# Side-chain swaps in a minibinder for an N-acetyltransferase

The target is an N-acetyltransferase from *Anaerosacchariphilus polymeriproducens*.

Target sequence: MIETERLLLHPLTGHQFWFLIRKTDRVVVGSADFKDIPNAAQEVEIGYGLGKKFEHNGYMTEVVQAMCDWAIEQENVLHIIAETETDGFASQRILQRCGFVEEKCGDTIWWRK

Starting binder sequence: MAEVSKEVVDEFVKLVKKYQSGHGRSFDEVMEYVAKQSPELKEFIKEYLKEEVEKFGDVVKKL

Computed backbone of the complex, before any changes:
Amino acid sequence: MIETERLLLHPLTGHQFWFLIRKTDRVVVGSADFKDIPNAAQEVEIGYGLGKKFEHNGYMTEVVQAMCDWAIEQENVLHIIAETETDGFASQRILQRCGFVEEKCGDTIWWRK
Amino acid sequence: MAEVSKEVVDEFVKLVKKYQSGHGRSFDEVMEYVAKQSPELKEFIKEYLKEEVEKFGDVVKKL
């Protein structure tokens, strides 16, 4: 089970997908996922989103960090990757705070931790 | 509670993973998109999150 200071990550079992539940009032604030099983380079791609009402509270930083900590404990996972738009500055800052490093820059930016 | 098939849950997850990926969409936008794809997906979102909403908040009310 994945948990942060303020959030409980409620799984859809067998899908690498979680609803993000705020503990204080049990509101669904968003979701997060890993796109697929680890690739040949032992990487998993993280995906996530918040409801607009819940943005700018640090929730996504909490979620991304907790999912990364959980993922490196899993079999065949050495790295986490993510994709952001070139103008997606909020998501880029979140990934940087969580220890991701820009790996490729093209039509989108790819990040690796 | 409405019964939810494995096939509907699989499709829900597939669509969210595809639509939410790297493109800055909010959870609200993703749920609205997924709910429009079929009546079964709309019902899954309403019933599943309704049960959790009685515990967890407002998302289902928009559907």
């Amino acid at each position: 089970m994945i948990e942060t200071e303020r959030l409980l990550l409620h799984p859809l079992t067998g899908h690498q997908f979680w609803f993000l539940i705020r503990k204080t009032d049990r509101v669904v604030v968003g979701s997060a996922d890993f796109k697929d099983i680890p690739n040949a380079a032992q990487e998993v791609e993280i995906g996530y989103g918040l409801g607009k009402k819940f943005e700018h509270n640090g929730y996504m930083t909490e979620v991304v960090q907790a999912m990364c900590d959980w993922a490196i404990e899993q079999e065949n996972v050495l790295h986490i990757i993510a994709e952001t738009e070139t103008d997606g500055f909020a998501s880029q800052r979140i990934l940087q705070r969580c220890g991701f490093v820009e790996e490729k820059c093209g039509d989108t930016i790819w990040w690796r931790k | 509670m409405a019964e939810v098939s494995k096939e509907v849950v699989d499709e829900f997850v597939k669509l969210v993973k595809k639509y939410q990926s790297g493109h800055g969409r909010s959870f609200d936008e993703v749920m609205e998109y997924v709910a429009k794809q079929s009546p079964e997906l709309k019902e899954f979102i309403k019933e599943y999150l309704k049960e959790e909403v009685e515990k967890f908040g407002d998302v289902v009310k928009k559907l």

Every structure and every effect on binding described here is computed, and none has been measured.

## Mutant 1

What does F12M/F27L/F56V, replacing phenylalanines in helices 1, 2 and 4, do to the starting binder?

Result: It is predicted to bind far more weakly, so the start remains the working design. M12 only grazes target L12 and F19, L27 loses packing against target F19, V28, S31 and L50, and V56 leaves target R26 and V27. The smaller side chains probably cover this surface less well, though their effects cannot be separated.

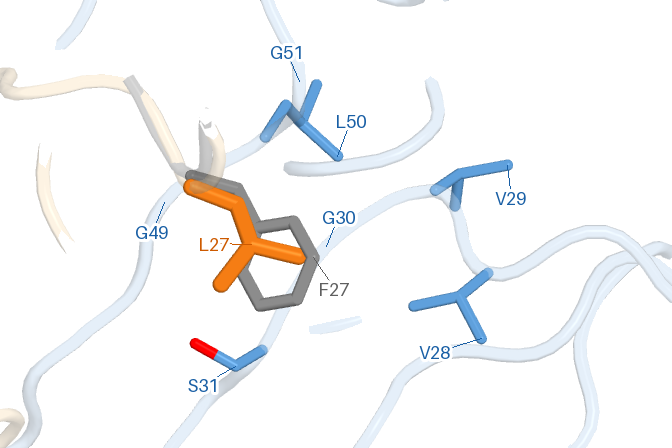
Binder swap F27L, old side chain gray and new orange, with target V28, G30, S31 and L50 in blue. Here and below, any dashes link polar atoms that lie close in one sampled model; only those that persist from model to model count as bonds in the text.

## Mutant 2

How does G22R/H23N/Q37K/K61D compare with the start?

Result: It comes out ahead in the prediction and becomes the working design. In the loop after helix 1, R22 forms salt bridges with target E83 and E85, which glycine only brushed. N23 trades histidine's hydrogen bond to target E85 for bonds to target S91 and the backbone of target Y48 and E83. K37 and D61 make no lasting contact, so the loop's charge pairing and hydrogen bonds are the likely cause.

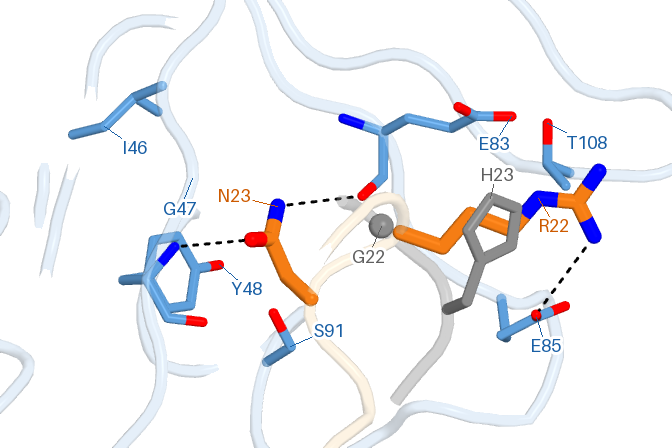
H23N and G22R near target Y48, E83, E85 and S91, with the old binder laid onto the new pose.

## Mutant 3

What follows from F12V/Q20V/N23G/F27L, spanning helix 1 to helix 2?

Result: This is a much poorer predicted binder and is dropped. It cannot be placed reliably on the target, so its contacts are unknown. Every swap shortens an interface side chain, removing the rings of F12 and F27 and the hydrogen-bonding amides of Q20 and N23, which may leave too little to anchor it.

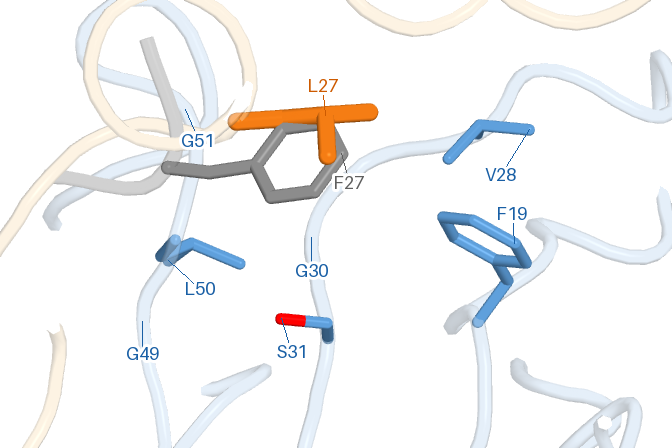
F27L near target F19, V28 and L50, with the mutant laid onto the earlier design's pose.

## Mutant 4

How does the complex respond to V13A/R22A/F27H?

Result: The swaps are predicted to destabilize it greatly and are discarded. In helix 1, A13 no longer reaches target F17, while A22 cannot pair with target E83 and E85. H27 gains a hydrogen bond to target S31 but leaves target V28. The binder also shifts, making blame hard to assign.

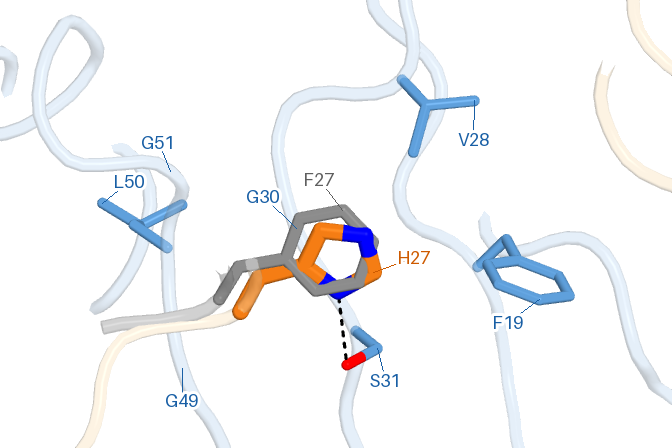
F27H beside target F19, V28, S31 and L50.

## Mutant 5

Does F12M/S21D/L49I help or hinder?

Result: The mutant comes out behind in the prediction and is set aside. M12 keeps target F17 and F19 but loses target L12, and I49 rests on target V28 as leucine did. In the loop, S21 only skimmed target K35, whereas D21 brings a negative charge near target E83. Repulsion and thinner packing may both contribute.

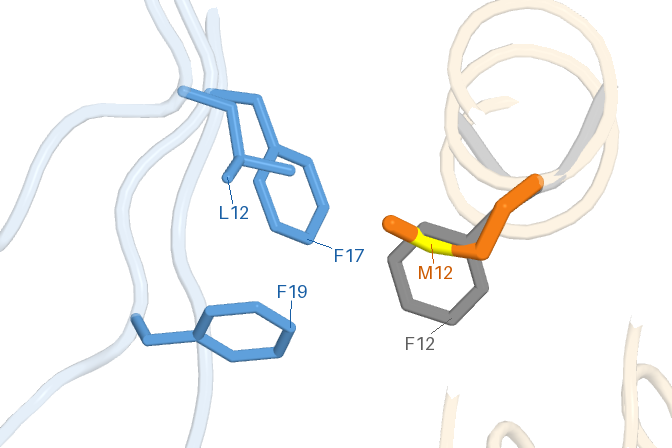
F12M beside target L12, F17 and F19.

## Mutant 6

What happens with Y48M/E52P/G57L, in helix 3, helix 4 and the loop between them?

Result: The mutant is predicted to bind far more tightly and becomes the working design. L57 lies against target H10 and I21, where glycine offered no side chain. Binder M48 gives up tyrosine's hydrogen bond to target H10 and packs against target F19 and V28. P52 loses glutamate's contact with target R26, which binder V53 now meets. Added nonpolar packing plausibly drives the gain, although no swap is tested alone.

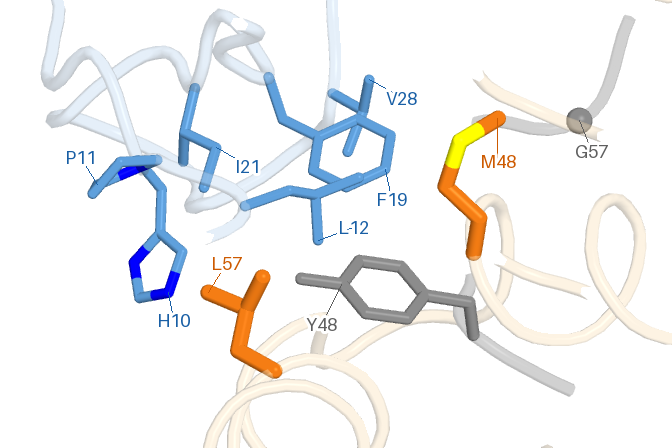
Binder swaps Y48M and G57L among target H10, F19, I21 and V28.

## Mutant 7

Where does R22G/N23G/D28E/M48Y stand against the working design?

Result: It falls far behind in the prediction and is not kept. The glycines make backbone hydrogen bonds, but the salt bridges to target E83 and E85 vanish. Binder E28 and Y48 retain their predecessors' contacts. This points to the loop, which loses charge pairing and probably becomes more flexible.

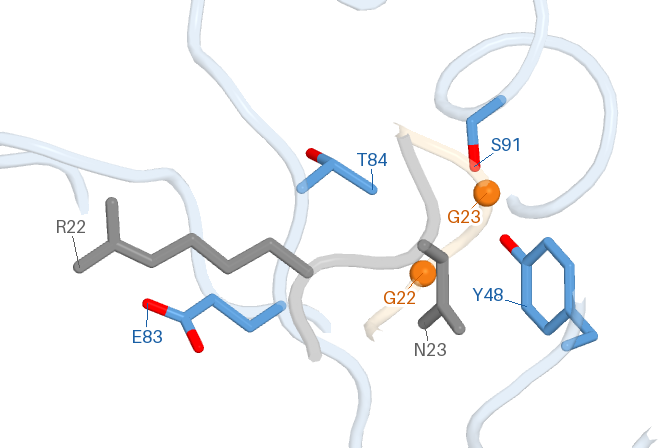
R22G and N23G near target Y48, E83 and S91, with the old binder laid onto the new pose.

## Mutant 8

What is the effect of V9Y/R22T/N23V/V53W?

Result: The set is predicted to be very damaging and is dropped. T22 touches target E83 without a salt bridge, and V23 replaces asparagine's hydrogen bonds with packing against target T84. Y9 keeps valine's partners, while W53 in helix 4 reaches further, onto target H10, F19 and V28. Wider aromatic contact apparently does not offset the loop's polar losses.

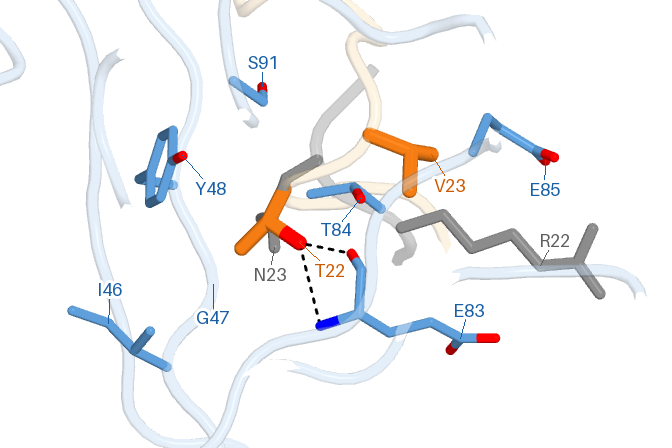
N23V and R22T beside target Y48, E83, T84 and E85.

## Mutant 9

How does S21D/N23Y/F27Y/E51M fare?

Result: Predicted binding is much weaker, and the working design stands. D21 again sits near an acid, this time target E45. Y23 loses asparagine's hydrogen bonds, Y27 loses target V28 and the backbone bond to target L50, and M51 only grazes target V27. The larger side chains at binder positions 23 and 27 may fit poorly.

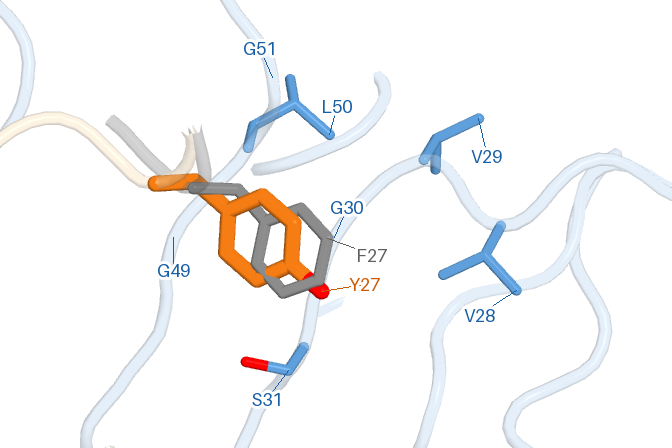
F27Y beside target V28, G30, S31 and L50.

## Mutant 10

What does S5T/D10K/E54D change?

Result: It gives a better predicted binder, which becomes the working design. T5 stays off the interface, K10 in helix 1 loses aspartate's hydrogen bond to target H15, and D54 in helix 4 preserves the salt bridge to target R26. These contacts do not explain the gain. It may be indirect, as binder Q20 and V53 now hydrogen-bond to the backbone of target Y48 and R26, respectively.

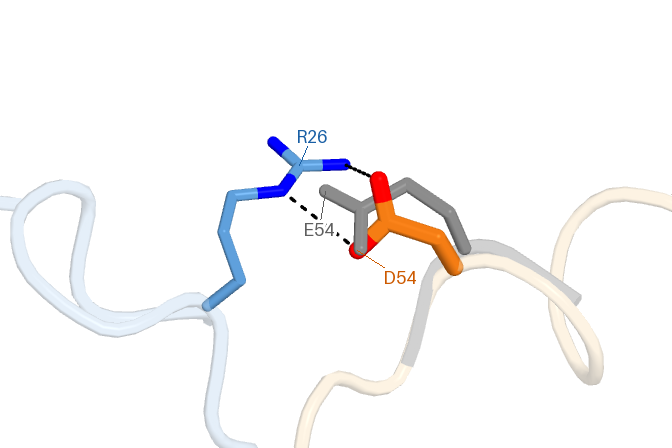
E54D beside target R26.

## Mutant 11

How does R22K/P52T/D61E, which preserves every charge, compare?

Result: It is predicted to bind more weakly and is set aside. K22 still lies against target E83, E85 and T108 but forms no salt bridges. T52 remains marginal, and E61 keeps the hydrogen bond to target H10. Arginine's broad guanidinium group probably spans the glutamates better than lysine's amine.

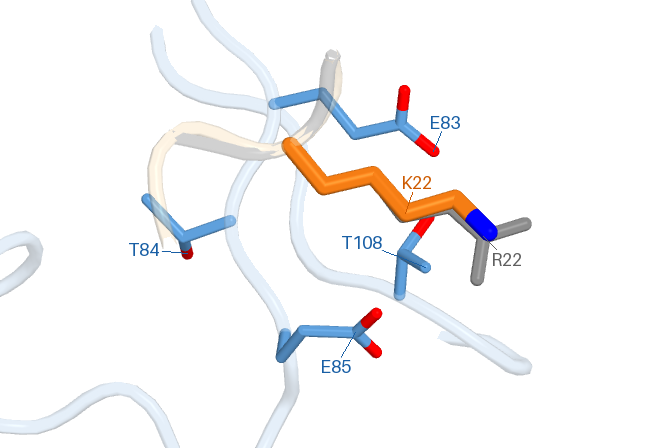
R22K beside target E83, E85 and T108.

## Mutant 12

What comes of the loop swaps R22K/N23H/P52S?

Result: They are predicted to destabilize the complex and are not kept. K22 again lacks salt bridges, and H23 bonds to target E85 in place of asparagine's bonds to target Y48, E83 and S91. S52, like proline, hardly meets the target. The result fits a preference for arginine and asparagine in the first of these loops.

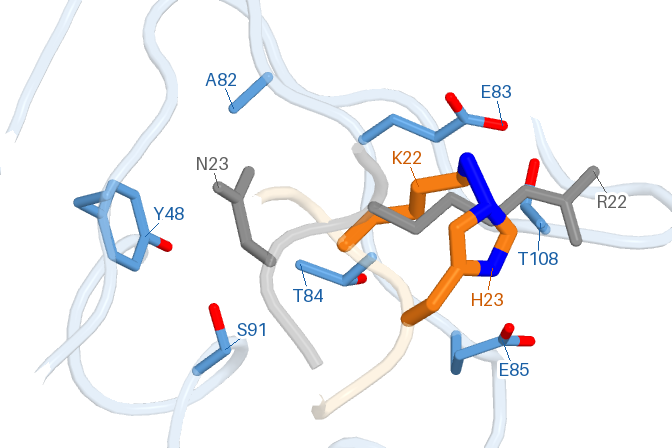
R22K and N23H beside target Y48, E83, E85 and S91.

## Mutant 13

Which way does Q20N/S26A/M48W move the prediction?

Result: The mutant comes out behind and is dropped. At the end of helix 1, N20 loses glutamine's hydrogen bonds to target S31 and Y48, probably because it is a carbon shorter. A26 still touches target K52, and W48 keeps target F19 while adding target V28, leaving the shortened amide as the likeliest cause.

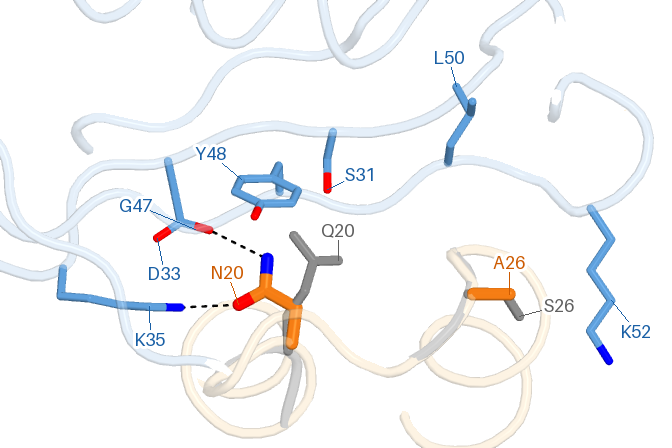
Q20N and S26A near target S31, Y48 and K52.

## Mutant 14

What does K17N/S26E/P52Q/L57N do to the complex?

Result: It is predicted to be strongly destabilizing and is discarded. In helix 1, N17 loses lysine's hydrogen bonds to the backbone of target H15 and F34. E26 brings its charge near target E55, and polar N57 abandons target H10 and I21. Q52 makes no lasting contact, so suspicion falls on the other swaps.

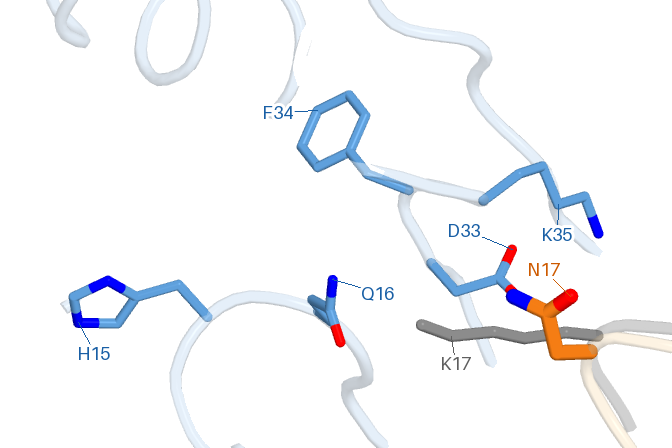
K17N beside target H15, D33, F34 and K35.

## Mutant 15

How does Q20K/R25E/L57S perform?

Result: It is a far poorer predicted binder and is not kept. K20 gains a salt bridge to target D33 but loses the bond to the backbone of target Y48. E25 gives up only a glancing contact with target G49. S57 hydrogen-bonds to target H10 in place of leucine's packing on target H10 and I21. The new polar contacts seem not to repay those losses.

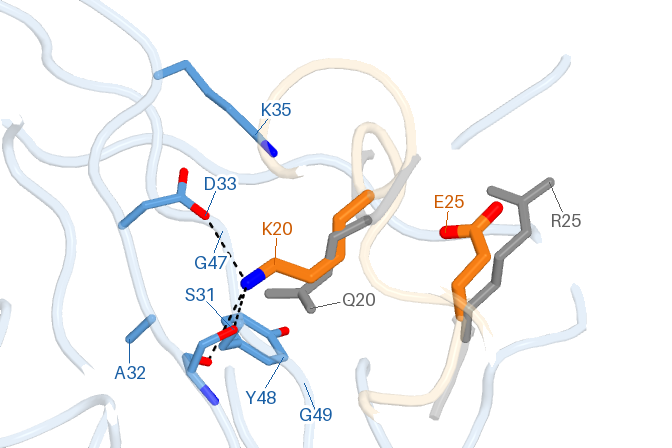
Q20K and R25E near target S31, D33, Y48 and G49.

## Mutant 16

What follows from V4I/V16T/V60I/D61E?

Result: The swaps are predicted to be tolerated, with about the same binding, and the working design stays. I4 remains off the interface. T16, shaped much like valine, still meets target F17, while I60 keeps target L12 and E61 keeps target H10. Preserved contacts fit the level outcome.

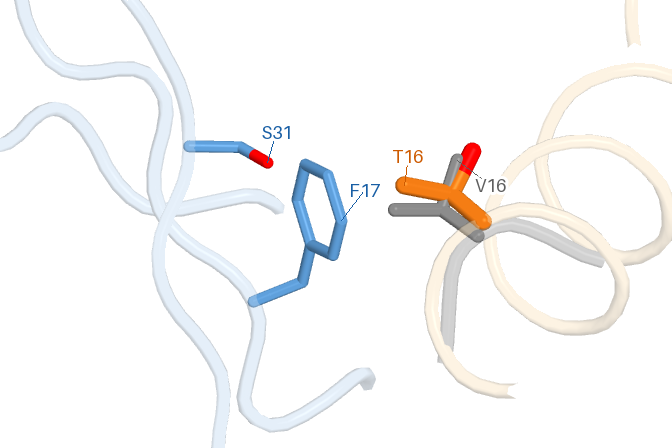
V16T beside target F17 and S31.

## Mutant 17

Where does N23H/M48Y/V53L/L57G land?

Result: It lands far behind in the prediction and is dropped. H23 bonds to the backbone of target I46 but loses asparagine's hydrogen bonds. Binder Y48 leaves target F19, L53 trades target V28 for packing on target R26, and G57 gives up leucine's hold on target H10 and I21. Losses in both the polar loop and the nonpolar patch probably add up.

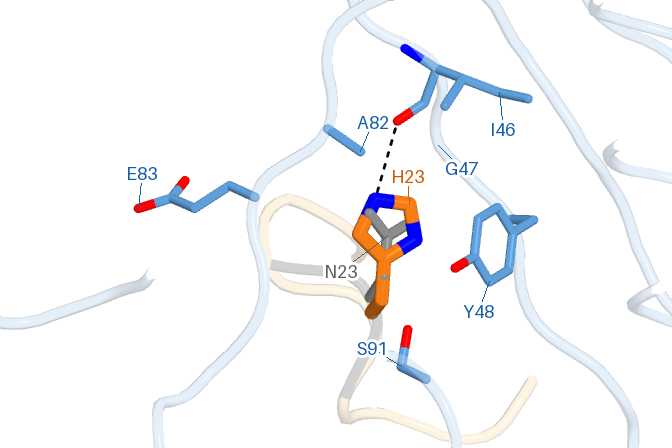
N23H beside target I46, G47, Y48 and E83.

## Mutant 18

What is the effect of R25G/V53P/L57D?

Result: The mutant is predicted to bind much more weakly and is discarded. G25, like arginine, is peripheral. P53 loses valine's backbone bond to target R26 and its packing on target V28. Proline lacks a backbone NH and may also distort helix 4. D57 hydrogen-bonds to target H10 but leaves target I21, again suggesting that this position suits a nonpolar side chain.

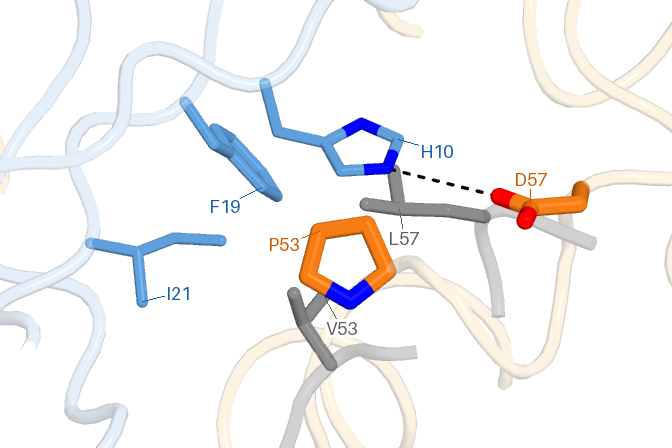
V53P and L57D near target H10, F19 and I21, with the old binder laid onto the new pose.

## The final design and what the target wants

Mutant 10 is the best design overall and is predicted to bind far more tightly than the start. It carries G22R/H23N/Q37K/K61D, Y48M/E52P/G57L and S5T/D10K/E54D.

Final binder sequence: MAEVTKEVVKEFVKLVKKYQSRNGRSFDEVMEYVAKKSPELKEFIKEMLKEPVDKFLDVVDKL

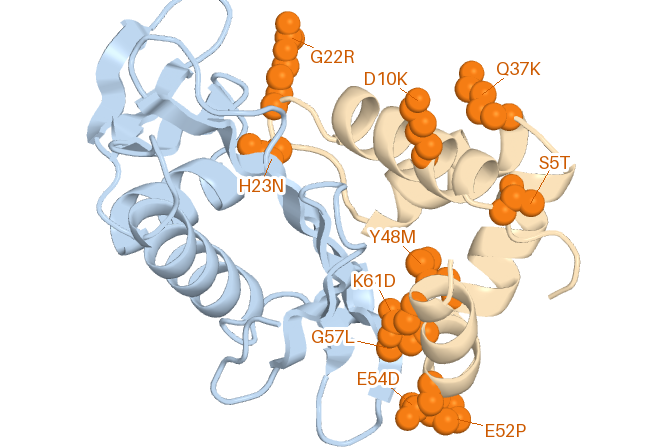
The final complex, target pale blue and binder pale orange, with side chains that differ from the start as orange spheres.

Because the swaps came in groups, preferences at single positions are inferences. On the polar side of the site, the predictions favor binder R22 against target E83 and E85, and binder N23 for bonds to the backbone of target Y48 and E83. They also favor long polar side chains in helix 1, with K17 reaching the backbone of target H15 and F34, and Q20 reaching target S31 and Y48.

Elsewhere they favor nonpolar packing: binder F12 on target F17 and F19, binder F27 on target V28, G30 and L50, and binder M48 on target F19. In helix 4, V53 and L57 cover target H10, I21 and V28, while D54 pairs with target R26.

The predictions argue against acids at binder positions 21 and 26, which lie near target glutamates, and against smaller side chains at 12, 17, 20 and 27. They also disfavor replacing binder R22, even with lysine, and putting glycine or a polar residue at binder position 57.